# Designing an antibody Fv against a bacterial DUF2218 protein

An arginine projects from a helix of the target, a bacterial DUF2218 domain-containing protein, among histidines, phenylalanines and other arginines. The site thus combines positive charge with aromatic surface.

Target sequence: MTPRTSLARVATASPARYLGQLCKHFAHRIPAAHDAESGWIEFPFGRCDLAADGEVLAMSVAAANDEDLARMEDVIARHLVRFAFREPPEIVWQRGEG

Starting Fv: VH: QVQLQESGPGLVKPSETLSLTCTVSGGSISSSNYYWGWIRQPPGKGLEWIGSIIYRGYTIYNPSLKSRVTISVDTSKNQFSLKMNSMTAADTAVYYCARQEEKYDESDGFFFIDPIDYWGQGTLVTVSS VL: QSALTQPPSVSGAPGQRVAISCTGSSANTGGDFRAHWYQQLPRTAPKLLIYGNINRPSGVPDRFSGSQSGTSASLVITGLQPEDEADYFCQSLEFLTIRSVFGTGTKVTVL

Structure prediction before any mutation:
């Protein structure tokens, strides 16, 4: 069984801050952890891996099927938009090979 | 004083599309601290959240309705809108527009809590042939 | 999507205390619970009464108060007045999705 994947590379002045905010938020209820430049979050319907590099926040999501993958994309994006209200990000997802 | 006013048709035929507009006065729809939502209430029944849109066009919908609902913003008119396709008699309700104030509960983490601080007066939409 | 559970009705005489519960499952709320309460007088739009379990907006009488315990929240009205006869709804956001969910509603009758 091959997971479905999607990646967004988000331009931001604060990639490590948003990475930390995302991971800390979800860690209250589901498994999540991070260090200064990378993190992960395990959802019931998929997984998100995050990396901060320069002025880019890379968000990689994976799920068992296309419906759950769309769910992962949506949930991560709307949380990032909430944390980044002062510098609204542009989030464009690139689906991996099926 | 922020005020919200719904406008649109009071009668819609089965299978047709409902289109409602909420005009915001006394405040800007473009403010980043507020979300704009639609709620409905069938006569004599409870409140059902339809969906909310934030400043940059990101939307969150009730999963039971999302296949037939679109919420959009027109910043030039200080308005936001609801479009709901494929109306049936079960969709007869008072429709409210609403403003949600972005809020966090800072105790023990980051909870998004976003109470509705202003409601429109509501507009009855009847679905009948 | 599950609604939050409220009793269908409560009643009290003027001056008495009534309490309204609002309950979600731990799957819905994830443990801690952040409830808002709205008062809907007959034939009017709802009005915010309490937010974040305990916070009372300016202009709301102090006889209205809120509390929470685990997956449940409570609205208490002390010194019940005839004008408190209304429907009361709780609401919260789902933790993982930020989706809004309303309670089933409670009619308060003043005897």

All structures and outcomes here are computed predictions of the interface, not measurements. Binder residues carry H: (heavy chain) or L: (light chain), while target residues, such as that arginine, R82, have no prefix. Numbering is sequential along each chain. Each trial mutates the reference, the best design so far.

## Trial 1: H:E102F

H:E102 in CDR-H3 lies against R82 and forms a salt bridge with it. Is H:E102F likely to strengthen binding?

Prediction: No, it probably weakens it greatly. No reliable binding pose emerges, plausibly because phenylalanine cannot balance the arginine's charge.

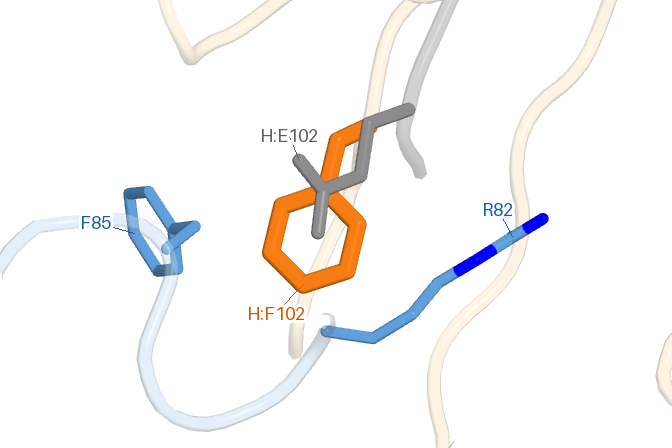
H:E102F near R82 and F85, with the old side chain gray, the new one orange and target residues blue. Here and below, any dashes link polar atoms that lie close in one sampled model; the description keeps to bonds found in a majority of the models.

## Trial 2: H:Y58R

H:Y58 in CDR-H2 rests on V81. Were the binder to carry H:Y58R, how would it fare?

Prediction: Likely far worse than the reference. The Fv cannot be placed with confidence. Arginine probably suits neither the nonpolar valine nor the positive surroundings.

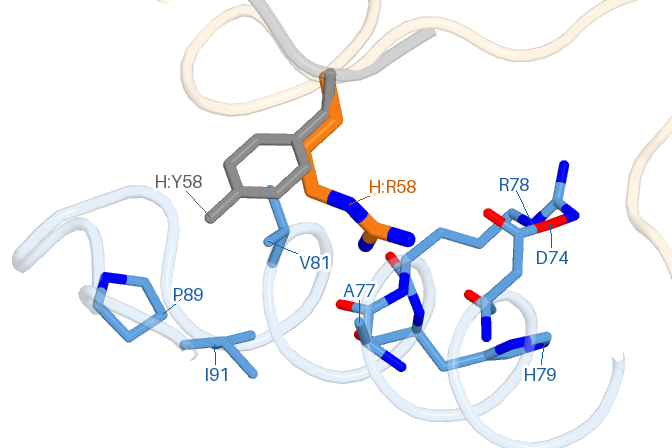
H:Y58R laid onto the earlier pose, near R78, H79 and V81.

## Trial 3: L:D32M

L:D32 in CDR-L1 makes a backbone hydrogen bond to R29. Is predicted binding diminished in the L:D32M variant?

Prediction: Yes, diminished. The backbone bond survives, while L:R99 comes near the like-charged R71. Losing a negative charge beside R29 may explain the cost.

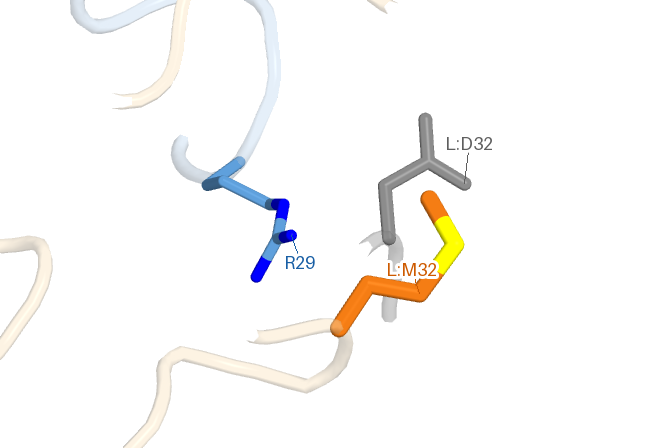
L:D32M beside R29.

## Trial 4: H:Y58S + H:F112L + L:T29M

H:Y58 contacts V81, H:F112 in CDR-H3 nestles among H25, H79, R82 and F83, and L:T29 in CDR-L1 grazes R29. Are these mutations likely to strengthen binding?

Prediction: No, they probably weaken it severely. No dependable complex results. Losing the aromatic rings is a plausible cause, though no mutation is isolated.

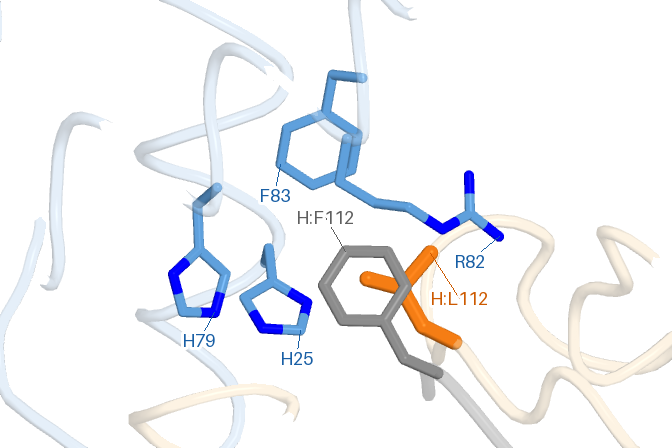
H:F112L among H25, H79, R82 and F83.

## Trial 5: H:R56V + L:D32S + L:L96A

H:R56 in CDR-H2 leans on P88, L:D32 bonds to R29, and L:L96 in CDR-L3 covers F26, I30 and P44. How would a binder with these mutations fare?

Prediction: Likely much worse than the reference. Its placement is uncertain. Alanine may leave the hydrophobic patch unfilled, but either other mutation could contribute.

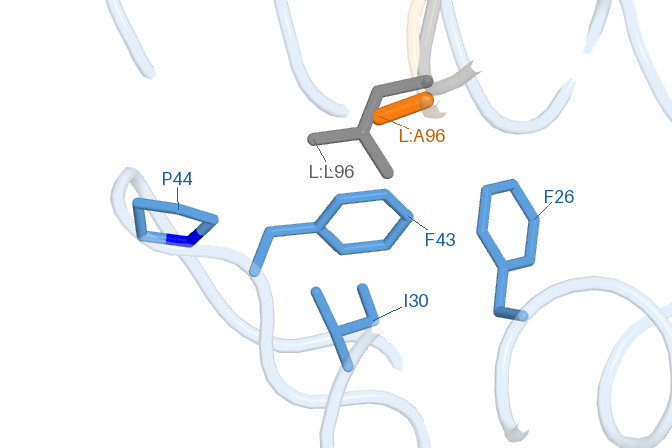
L:L96A with F26, I30, F43 and P44.

## Trial 6: H:Y35Q

H:Y35 in CDR-H1 presses against R82 and hydrogen-bonds to it. Is predicted binding diminished in the H:Y35Q variant?

Prediction: No; it is greatly enhanced, and this variant becomes the reference. Glutamine only brushes R82, so the contacts do not explain the gain.

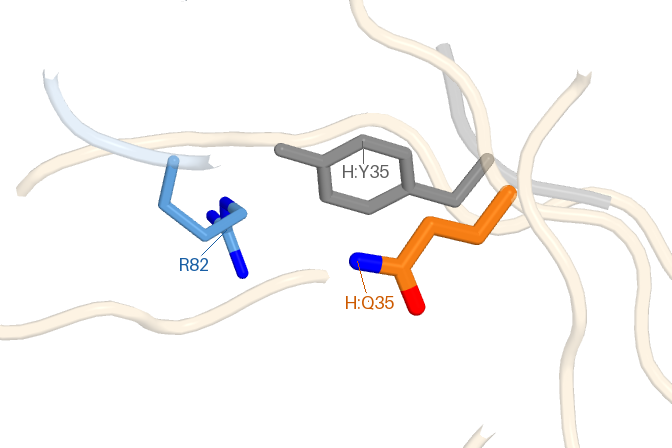
H:Y35Q beside R82.

## Trial 7: H:N33R

H:N33 in CDR-H1 just reaches F85. Is H:N33R likely to strengthen binding?

Prediction: No, probably neutral, and the reference stays. The arginine finds no lasting contact, suggesting a peripheral position.

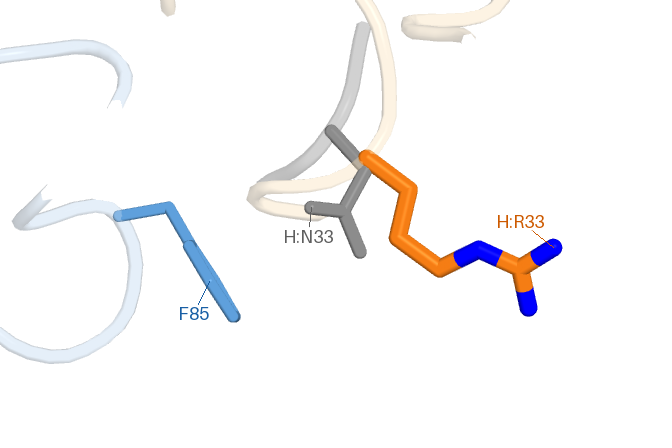
H:N33R near F85.

## Trial 8: H:D114S

H:D114 in CDR-H3 forms a salt bridge with R82. Were the binder to carry H:D114S, how would it fare?

Prediction: Likely worse than the reference. Serine hydrogen-bonds to R82, apparently a poor substitute for charge pairing. CDR-H3 gains contact with Q21, but H:F111 leaves R29, and L:L96 leaves I30 and P44.

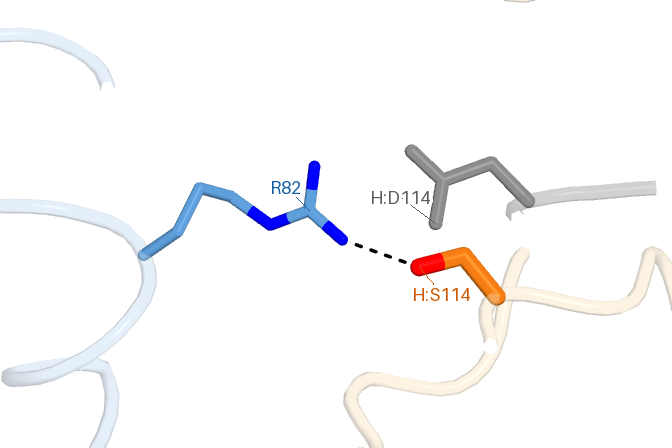
H:D114S beside R82.

## Trial 9: H:F110G + L:I98L + L:R99S

H:F110 in CDR-H3 touches F83 and makes a backbone hydrogen bond to H25. In CDR-L3, L:I98 lies against R78 and H79, and L:R99 sits near R71 and R78. Is predicted binding diminished in this variant?

Prediction: No; it is enhanced, and all three mutations join H:Y35Q in the reference. Leucine preserves the packing, glycine skims H25, and H:Y104 settles against that histidine. Serine grazes R78 and may relieve charge repulsion, though the credit cannot be divided.

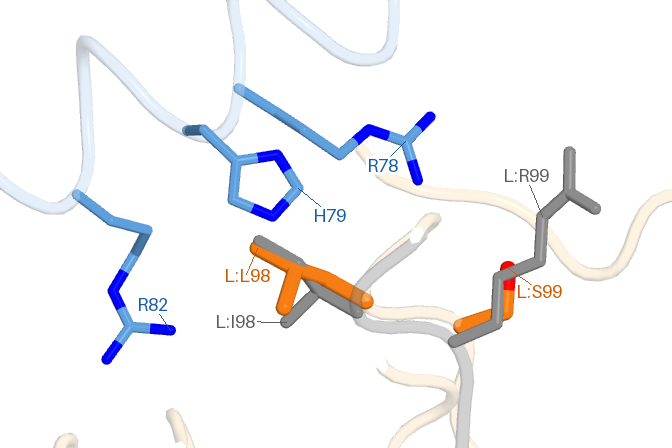
L:I98L + L:R99S with R78, H79 and R82.

## Trial 10: H:Q35S + H:D108N + L:L98R

H:Q35 brushes R82, H:D108 in CDR-H3 grazes H28, and L:L98 contacts R78 and H79. Are these mutations likely to strengthen binding?

Prediction: No, they probably weaken it greatly. H:S35 loses contact, H:N108 makes a backbone hydrogen bond to R29, and L:R98 pairs with D74 but lies against the like-charged R78. The pose shifts, costing H:Y58, H:I60 and H:E102 their earlier packing, which new salt bridges apparently cannot offset.

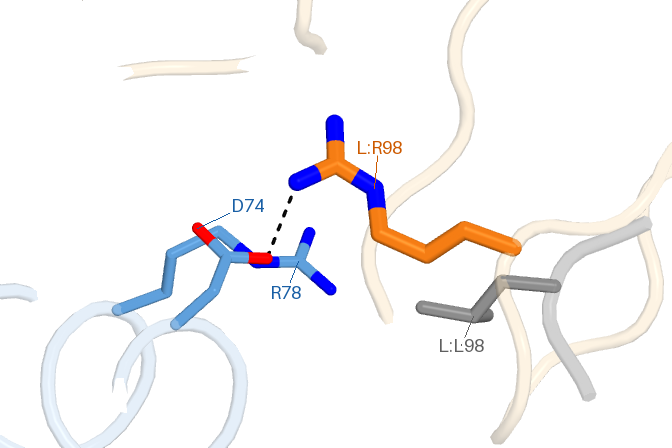
L:L98R near D74 and R78, with the old binder laid onto the new pose.

## Trial 11: H:Q35Y

H:Q35 has only a glancing contact with R82. Were the binder to regain tyrosine through H:Q35Y, how would it fare?

Prediction: Likely worse than the reference. Tyrosine now scarcely meets R82, although contacts appear elsewhere, including L:L98 with R82. The preference for glutamine matches trial 6 and remains unexplained.

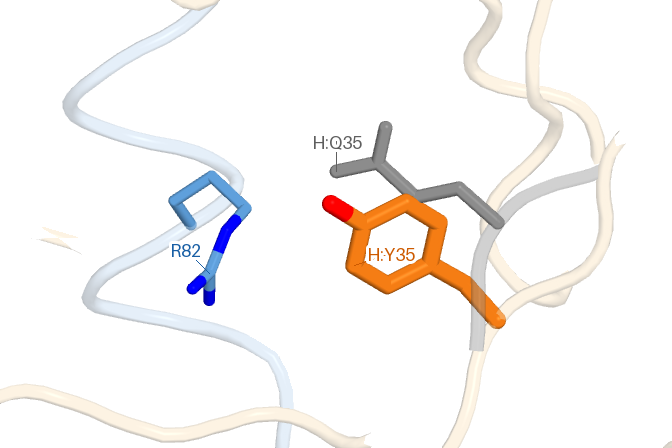
H:Q35Y beside R82.

## Trial 12: H:I60Y + H:Y104F + L:L98G

H:I60 in CDR-H2 rests on R78, H:Y104 in CDR-H3 packs and hydrogen-bonds with H25, and L:L98 contacts R78 and H79. Is predicted binding diminished in this variant?

Prediction: Yes, sharply. H:Y60 still meets R78, but H:F104, lacking the hydroxyl, moves to F83, and L:G98 hardly reaches R78. Losing the H25 bond and the leucine's packing may both matter.

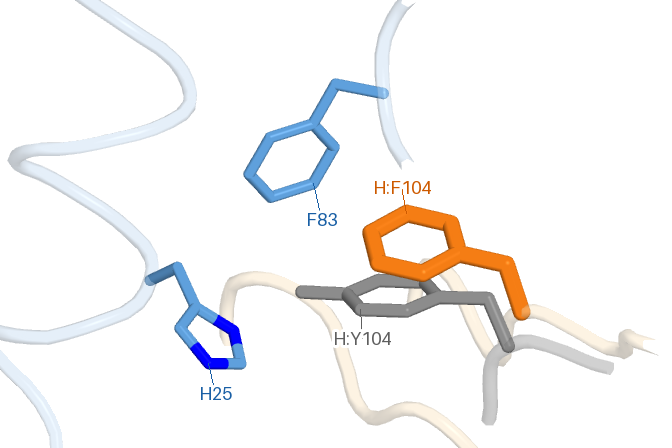
H:Y104F with H25 and F83.

## Trial 13: H:T59S + H:Y104R + L:T97R

H:T59 in CDR-H2 has no stable contact, H:Y104 holds H25, and L:T97 in CDR-L3 makes a backbone hydrogen bond to R78. Are these mutations likely to strengthen binding?

Prediction: No, they probably weaken it severely. H:S59 gains a backbone bond to R78, while L:R97 loses its own and approaches R71, perhaps meeting repulsion. H:R104 trades H25 for F83, and L:L96 leaves I30 and P44.

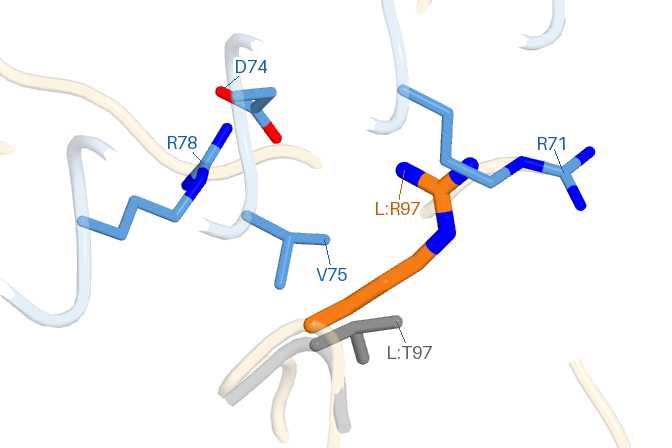
L:T97R with R71, D74, V75 and R78.

## Trial 14: H:D108E + L:F95L + L:L98F

H:D108 grazes H28, L:F95 in CDR-L3 sits against H25, F26 and R29, and L:L98 contacts R78 and H79. How would a binder with these mutations fare?

Prediction: Likely far worse than the reference. No trustworthy pose is found. Side-chain shape in CDR-L3 may matter beyond hydrophobicity, though the effects cannot be separated.

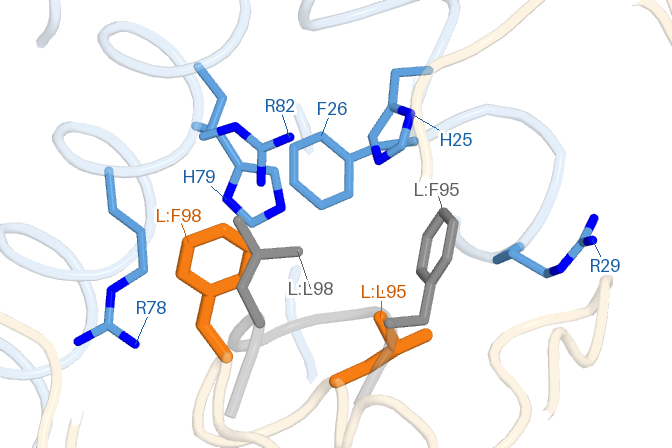
L:F95L + L:L98F laid onto the earlier pose, near H25, F26, R29, R78 and H79.

## Trial 15: H:Y104R

H:Y104 lies against H25 and hydrogen-bonds to it. Is predicted binding diminished by H:Y104R alone?

Prediction: Yes, diminished. Arginine again moves to F83, and a new backbone bond from H:G110 to H25 seems insufficient compensation. The larger drop in trial 13 suggests that its other mutations together added harm.

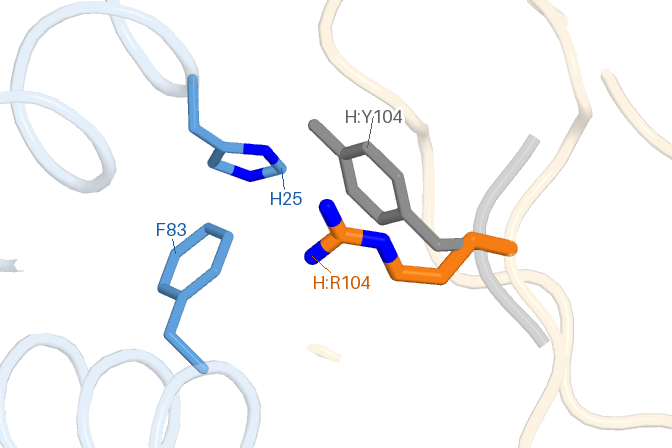
H:Y104R with H25 and F83.

## Trial 16: H:Y104F + H:G109S + L:L98H

H:Y104 engages H25, H:G109 in CDR-H3 skims H25 and H28, and L:L98 contacts R78 and H79. Are these mutations likely to strengthen binding?

Prediction: No, they probably weaken it greatly. H:F104 makes no lasting contact, and H:S109 changes little. L:H98 hydrogen-bonds to H79 but gives up R78. As in trial 12, lost contact with H25 and R78 may be responsible.

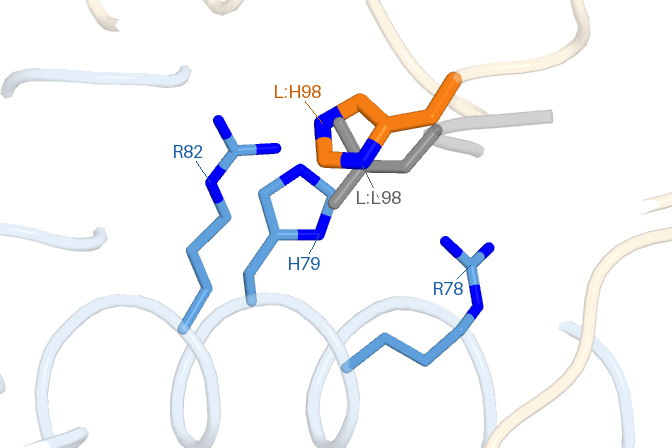
L:L98H with R78, H79 and R82.

## Trial 17: H:F112S

H:F112 sits among H25, H79, R82 and F83. Were the binder to carry H:F112S, how would it fare?

Prediction: Likely much worse than the reference. Serine keeps only R82, adding a hydrogen bond between backbones. The pose shifts, breaking the H:E102 salt bridge and the bond from H:Y104 to H25. The ring probably anchors CDR-H3.

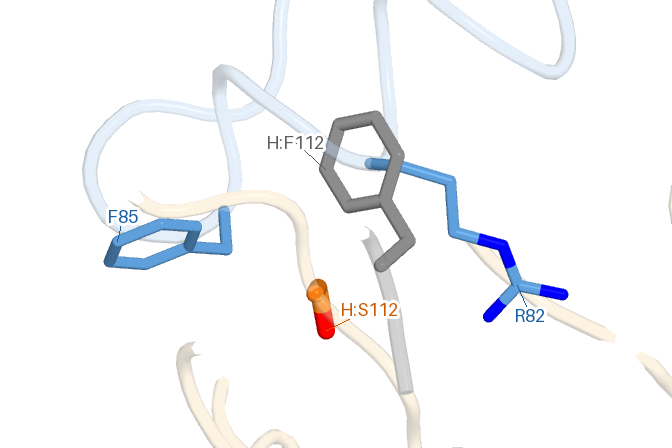
H:F112S near R82 and F85, with the old binder laid onto the new pose.

## The final design

The best design comes from trial 9 and carries H:Y35Q + H:F110G + L:I98L + L:R99S. It is predicted to bind far better than the start, with a confidently modelled interface.

Final Fv: VH: QVQLQESGPGLVKPSETLSLTCTVSGGSISSSNYQWGWIRQPPGKGLEWIGSIIYRGYTIYNPSLKSRVTISVDTSKNQFSLKMNSMTAADTAVYYCARQEEKYDESDGGFFIDPIDYWGQGTLVTVSS VL: QSALTQPPSVSGAPGQRVAISCTGSSANTGGDFRAHWYQQLPRTAPKLLIYGNINRPSGVPDRFSGSQSGTSASLVITGLQPEDEADYFCQSLEFLTLSSVFGTGTKVTVL

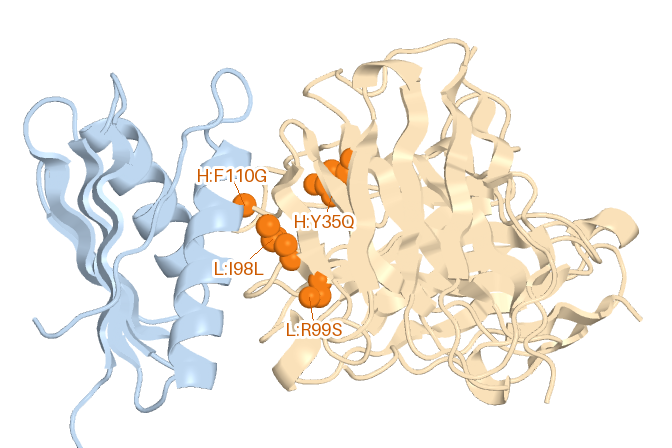
The final complex, with the target pale blue, the binder pale orange and side chains that differ from the start as orange spheres.

## What this target wants

The predictions favor acidic side chains at H:102 and H:114 to pair with R82, and phenylalanine at H:112 among H25, H79, R82 and F83. They also favor tyrosine at H:104 for H25, tyrosine at H:58 for V81, and glutamine over tyrosine at H:35.

In CDR-L3, the favored design sets L:F95 and L:L96 around F26, leucine at L:98 against R78 and H79, and a neutral serine at L:99. These preferences rest on combined mutations and are less certain.

The predictions argue against removing the acids facing R82 or R29, shrinking the aromatic anchor at H:112, and adding arginine against this already positive surface.